Shaping a nanobody against FliW

The target is FliW, a flagellar assembly factor from Armatimonadota.

Target sequence: MTILGTRFGDIDYSADDIITFEDGMIGFPKHHRYILLNTKPDTAFRWLQSLDEPTLAFLVAFPEMLVSGYSPLIDDRSVSELELTEECPKLLLTTVTIPPGKPNDMTTNLLGPIIVNGATMKAKQVVLQDDAYTVRHRVFAVTEKVAERAVA

Starting nanobody: QVQLQESGGGLVQAGGSLRLSCAVSGSTSIILSVDWYRQAPGKQRELVASLTFDGGTDYADSVKGRFTITRDNAKNTVYLQMNSLKPEDTAVYYCHAWALGDGKTLRLLQYWGQGTQVTVSS

This is the structural model for those sequences.
Amino acid sequence: MTILGTRFGDIDYSADDIITFEDGMIGFPKHHRYILLNTKPDTAFRWLQSLDEPTLAFLVAFPEMLVSGYSPLIDDRSVSELELTEECPKLLLTTVTIPPGKPNDMTTNLLGPIIVNGATMKAKQVVLQDDAYTVRHRVFAVTEKVAERAVA
Amino acid sequence: QVQLQESGGGLVQAGGSLRLSCAVSGSTSIILSVDWYRQAPGKQRELVASLTFDGGTDYADSVKGRFTITRDNAKNTVYLQMNSLKPEDTAVYYCHAWALGDGKTLRLLQYWGQGTQVTVSS
Repeated sequence: MTILGTRFGDIDYSADDIITFEDGMIGFPKHHRYILLNTKPDTAFRWLQSLDEPTLAFLVAFPEMLVSGYSPLIDDRSVSELELTEECPKLLLTTVTIPPGKPNDMTTNLLGPIIVNGATMKAKQVVLQDDAYTVRHRVFAVTEKVAERAVA
Repeated sequence: QVQLQESGGGLVQAGGSLRLSCAVSGSTSIILSVDWYRQAPGKQRELVASLTFDGGTDYADSVKGRFTITRDNAKNTVYLQMNSLKPEDTAVYYCHAWALGDGKTLRLLQYWGQGTQVTVSS
């Protein structure tokens, strides 16, 4: 199967690659089918590419690689809908937002993780009820006036 | 390695238009934004327009409503459409990109083009 006209060109995929969001992503409820693009295996980042809209892709991160001890508590309804078990492989992803012109200020949404059941390939973006995590977690540490470096 | 090649600069009369192109090529780095900067003689380089991977845009106040940044994914090319040009728009225009470094360490990298001259005569 091939999706045409993505920002990454034409992409071949198999039925086994399809991640299904029954309710879609927040803000995109009508787009249900996605694939995860792996550009480099050892980076914290991937593209979540829509199969329903070729121009739609999210930059996502593995939050466990960004925040030590990230361990969100998933509500019982989401556990049931995703058919999660203790044994199933699970994938956690968080979306990345970049303020225009300020990539060093990029953030990831730790309050709204995407949870993928690796056995069923069902996924859901959940909003955590616990306020321990933020929607705008800074990806890069602010070590001083980094914005001046970016302007060069 | 990301490579950026500008084209489309030149001499134009005030009130005229130009379209700059930035062809983006090179390796597999995740590109977060492609931007246009300009530097007039004796001035600091300034951000003119920015286009993030998700389509978000930002513009310098001096060019809002006159300049438009867009992308053609098929050609992997970012454009700066410059309308209603003024003599004060005269500068070398640089294509710029922010990218994530590859590997285990989180790094934010910058890439620059060689620049293209825009001259607006009165």

The site combines a hydrophobic patch on FliW's strands (F45, W47, L59) with loops bearing R7, K40, F140 and the stretch from I98 to M106. All three of the nanobody's binding loops, the CDRs, reach it. Numbering runs sequentially along each chain rather than by an antibody scheme. Every structure and outcome here is a computational estimate, and none has been measured.

Problem. G56, in the binder's CDR2, only grazes target P100. What does G56N do?

Solution. The candidate comes out behind in the prediction and cannot be placed reliably on FliW. The loop may need glycine's small size or backbone freedom.

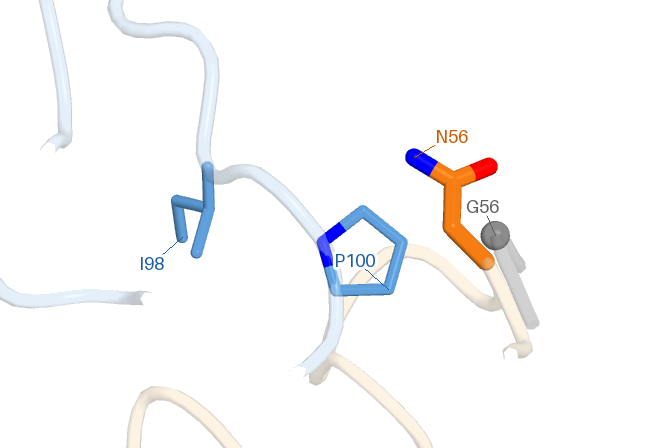
G56N near target I98 and P100, with old side chains gray, new ones orange and target residues blue. Throughout, dashed lines are the polar contacts of just the one model drawn; the text counts only contacts that most of the models share.

Problem. R107, in CDR3, has no consistent contact with FliW. How does the charge reversal R107E fare?

Solution. It is computed to be favorable and enters the parent sequence. E107 just brushes target F140, the binder shifts, and its I30 replaces its D102 in lying against target K40. The contacts offer no clear explanation, so the effect may be indirect.

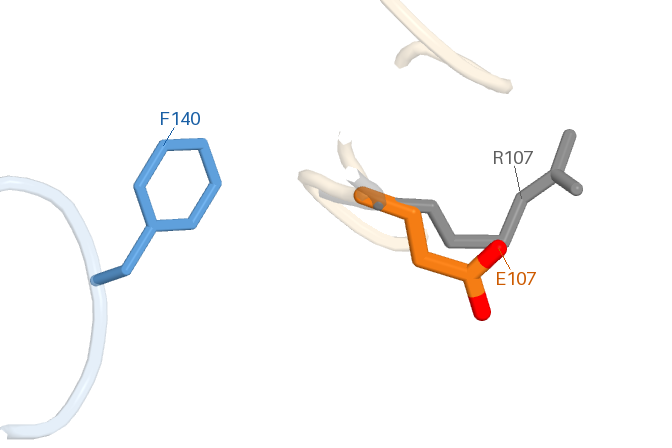
R107E beside target F140.

Problem. Binder T57, in CDR2, skims target P100, as E107 skims target F140. What follows from T57S with E107I?

Solution. The pair is far inferior by the score, with no dependable binding arrangement. Losing the glutamate may matter, but the two changes cannot be separated.

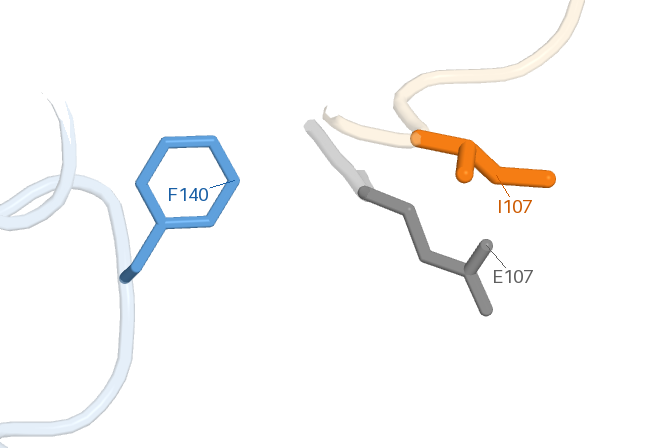
E107I overlaid on the parent's pose, with target F140.

Problem. In CDR2, F53 rests against target W47, L59 and I98, and its backbone hydrogen-bonds to target R7. In CDR3, L106 meets target F45, L66 and F140. What about F53I with L106G?

Solution. Together they are predicted to be damaging. The binder moves, I53 keeps only the backbone bond and target W47, and G106 holds no lasting contact. Both changes remove hydrophobic surface, so either could be responsible.

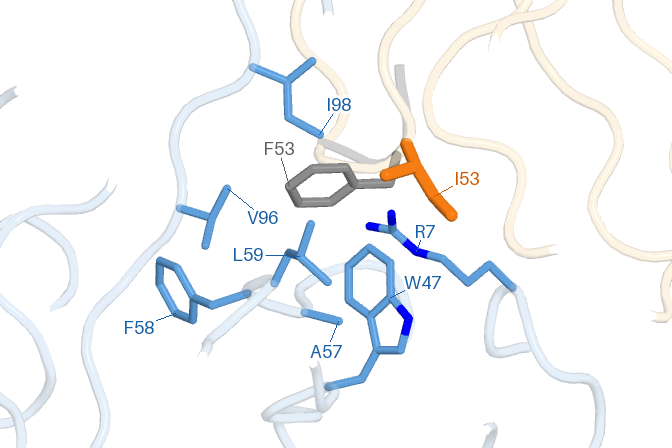
F53I among target R7, W47, L59 and I98.

Problem. In CDR2, D54 lightly touches target R7, and T57 target P100. How do D54N and T57R compare with the parent sequence?

Solution. They come out behind in the prediction. Both contacts stay marginal, and binder I30 leaves target K40. A more positive loop may be poorly suited to the surroundings of target R7.

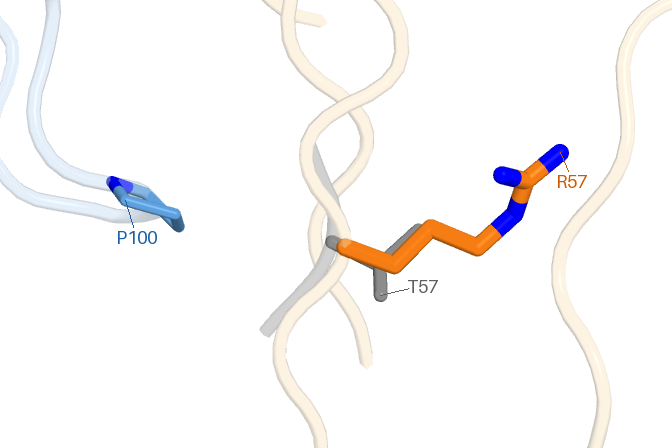
T57R beside target P100.

Problem. I30, in CDR1, lies against target K40. What happens with its isomer, in I30L?

Solution. The change is computed to be unfavorable. L30 finds no stable partner, although binder S29 now meets target F8 and binder D102 returns to target K40. Isoleucine's branch near the backbone probably fits this spot better.

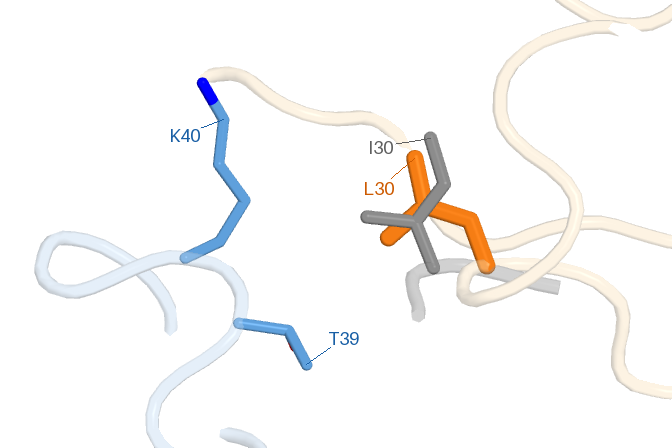
I30L with target T39 and K40.

Problem. Return to binder F53, set against target W47, L59 and I98. What does F53V do alone?

Solution. This candidate is inferior by the score. In a shifted pose, V53 keeps target W47 and the backbone bond to target R7 but loses the other two partners, as isoleucine does. Spanning this patch seems to take the reach of a ring.

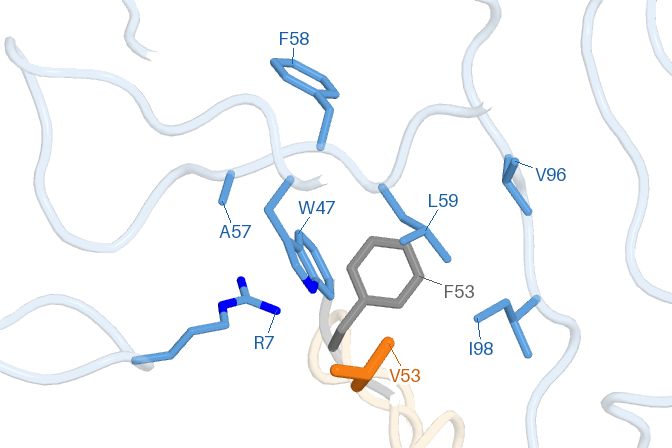
F53V among target R7, W47, L59 and I98.

Problem. S29, in CDR1, hydrogen-bonds to the backbone of target T39 and, through its own backbone, to target W47. T52, in CDR2, sits against target I98 and P100. What comes of S29V with T52N?

Solution. The prediction puts the pair behind. N52 keeps both partners and adds a hydrogen bond to the backbone of target I98, but V29 disengages, and binder I30 trades target K40 for L59. The new bond may not repay those lost with serine.

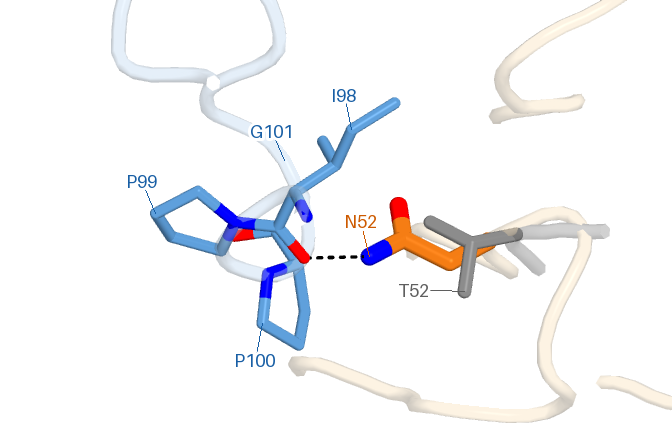
T52N along target I98 to G101.

Problem. S50, in CDR2, hydrogen-bonds to the backbone of target G101. Where does S50H lead?

Solution. It is predicted to be severely damaging, and no reliable complex emerges. Histidine is probably too bulky so close to the target's loop.

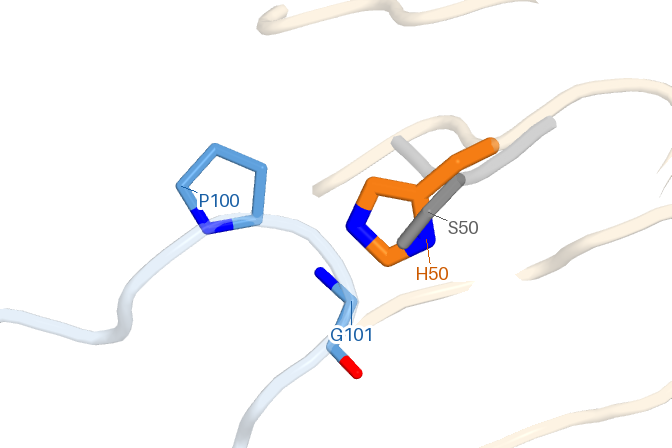
S50H near target P100 and G101.

Problem. The binder's own G101, in CDR3, grazes target K40. What is the effect of G101S?

Solution. By the score, it is inferior. S101 makes no regular contact, and binder L106 loses target L66, though binder Q110 gains a backbone hydrogen bond with target A147. Glycine may permit a loop shape that side chains disturb.

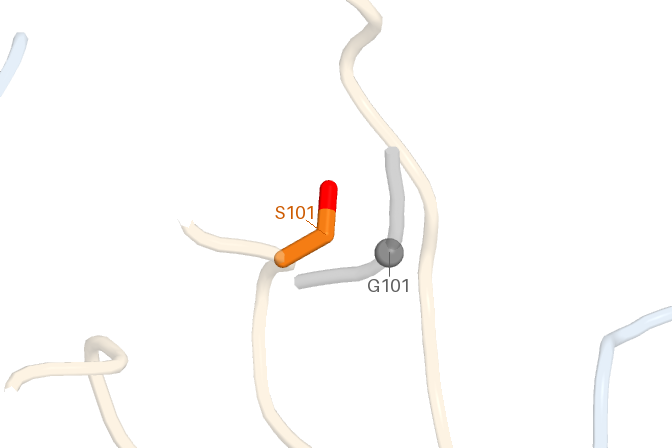
G101S, with the parent binder overlaid on the new pose and no target residue close enough to draw.

Problem. Binder L106 contacts target F45, L66 and F140. How does L106P fare?

Solution. It comes out far ahead in the prediction and joins R107E in the parent sequence. P106 keeps all three partners and adds target V139. Binder I30 moves from target K40 to L59, while binder D102 and K104 pick up target K40 and M65, respectively. Binder S50 loses its hydrogen bond, and binder T52 leaves target P100. Proline likely stiffens CDR3 while offering a compact nonpolar ring to this hydrophobic cluster.

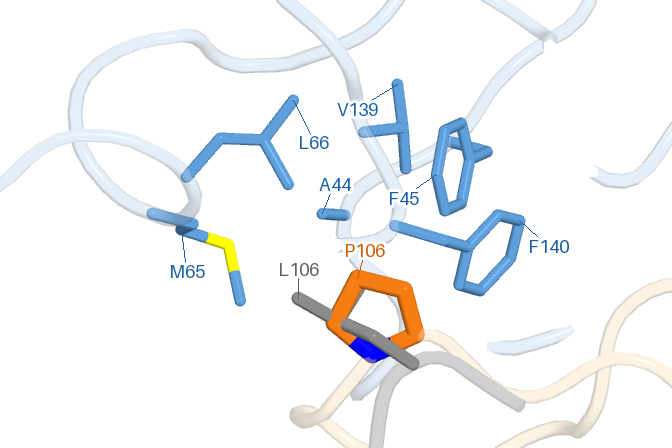
L106P among target F45, L66, V139 and F140.

Problem. T28, in CDR1, brushes target T39 and K40, while K104, in CDR3, lies along target D42 and M65. What do T28Y and K104R bring?

Solution. The combination is computed to be strongly unfavorable. Y28 settles against target T39, R104 keeps target M65 but loses D42, and binder T52 regains target P100. These modest differences do not explain so large a drop.

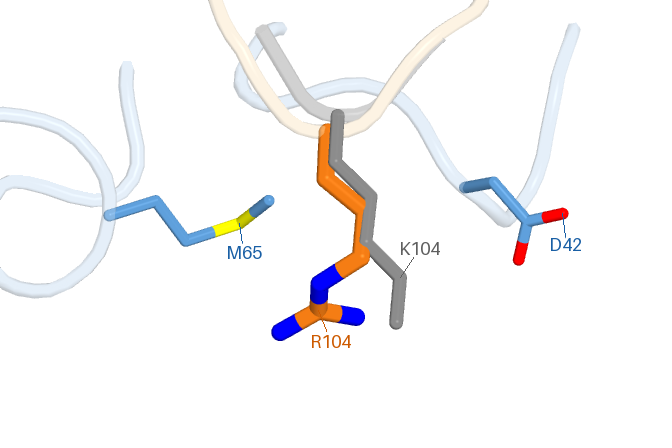
K104R with target D42 and M65.

Problem. L32, in CDR1, meets target I98 and M106, and L108, in CDR3, meets target P103, N104 and F140. What about L32T with L108P?

Solution. The candidate falls far behind in the prediction, with its placement uncertain. Threonine offers less hydrophobic surface and proline may distort CDR3 here, but neither change is tested alone.

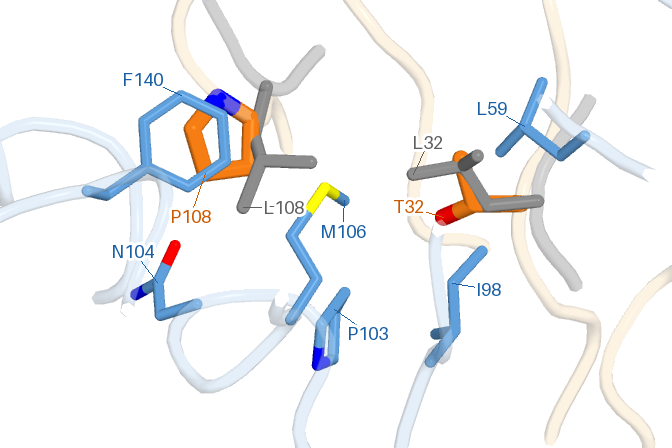
L32T and L108P with target I98, P103, N104, M106 and F140.

Problem. Binder P106 sits among target F45, L66, V139 and F140. What does an aromatic ring do there, in P106F?

Solution. It is predicted to be highly damaging, leaving no trustworthy pose. Since proline also outranks leucine, compactness and backbone shape seem to count for more here than hydrophobic bulk.

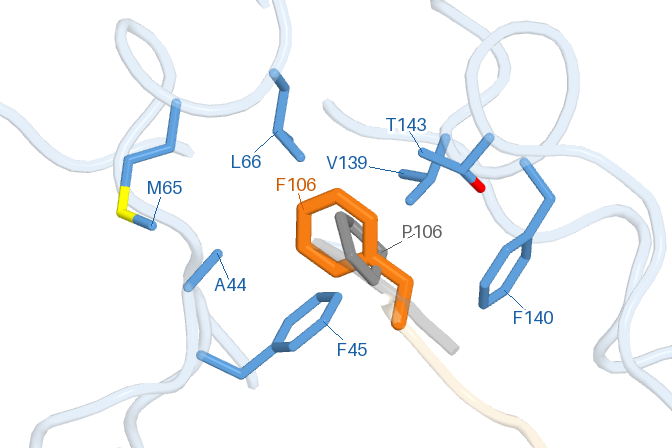
P106F among target F45, L66, V139 and F140.

Problem. Binder D54 skims target R7, and binder G101 now skims target T43. What results from D54E with G101R?

Solution. The pair is inferior by the score. E54 hydrogen-bonds to the backbone of target I98, and binder S50 and T52 recover their earlier contacts. However, R101 approaches target R149, binder I30 and L32 lose target F45 and M106, respectively, and binder D102 slides from target K40 to T43. Repulsion between the arginines, or the loss of glycine again, may outweigh the gains.

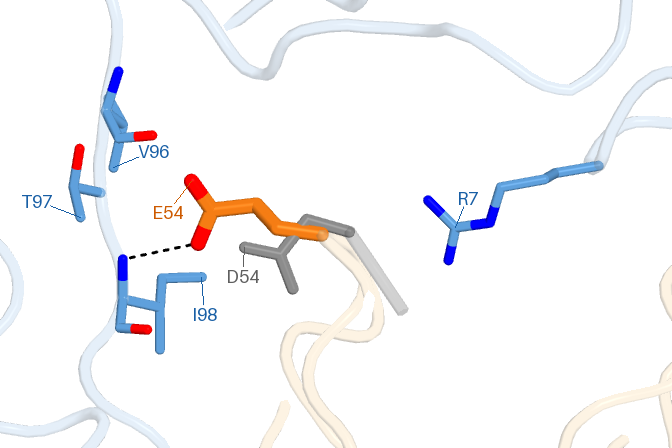
D54E near target R7, V96, T97 and I98.

Problem. In CDR2, S50 now only grazes target G101, and D58 rests on target P100. How do S50A and D58Y fare?

Solution. They are predicted to be advantageous, and both enter the parent sequence. Each keeps its contact, while binder T52 regains target P100 and binder L32 loses target M106. Aromatic rings often stack well on proline, and alanine may suffice where serine's hydrogen bond is already gone, but neither change can be credited alone.

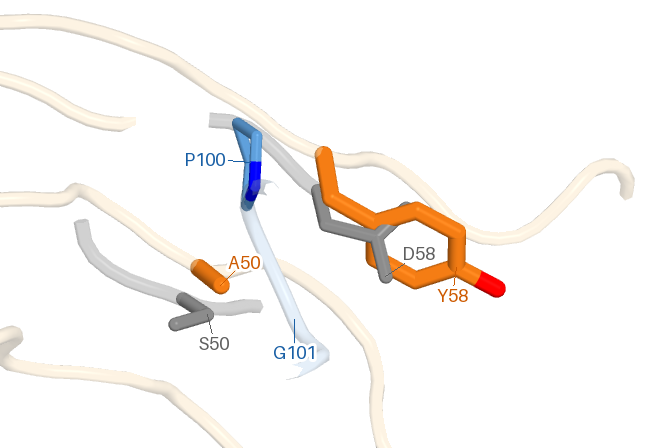
S50A and D58Y beside target P100 and G101.

The best design overall carries S50A, D58Y, L106P and R107E. It is far superior to the start by the score, and its interface is modelled with confidence.

Final sequence: QVQLQESGGGLVQAGGSLRLSCAVSGSTSIILSVDWYRQAPGKQRELVAALTFDGGTYYADSVKGRFTITRDNAKNTVYLQMNSLKPEDTAVYYCHAWALGDGKTPELLQYWGQGTQVTVSS

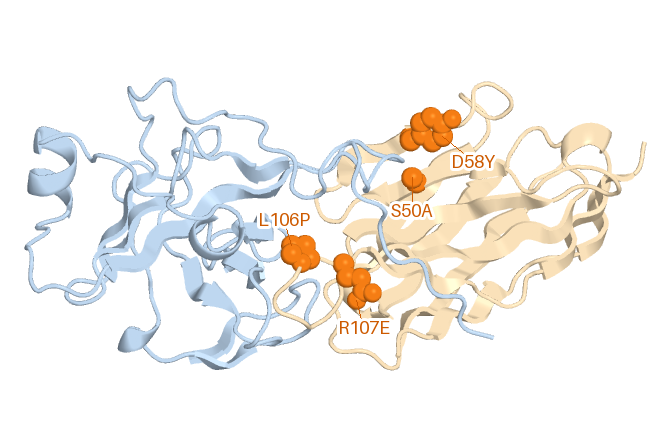
The final complex, with FliW pale blue, the nanobody pale orange and the changed side chains as orange spheres.

What, then, does FliW ask of a binder? The predictions favor well-shaped nonpolar side chains: isoleucine at binder position 30 against target F45, W47 and L59, phenylalanine at 53 spanning target W47, L59 and I98, and above all proline at 106 among target F45, L66, V139 and F140. They also favor glutamate at 107, and a small residue at 50 paired with tyrosine at 58 beside the target's P100 loop. Binder L32, T52, W98, L100, K104 and L108 extend the modelled packing, while binder T28 and D102 hold target K40 by a hydrogen bond and a salt bridge, though none of these is tested alone.

The predictions argue against bulky rings at binder positions 50 and 106, smaller aliphatic residues at 53, and replacing the glycines at 56 and 101. Candidates that add positive charge also come out behind, and a new hydrogen bond is no guarantee of a predicted gain when other contacts are lost with it.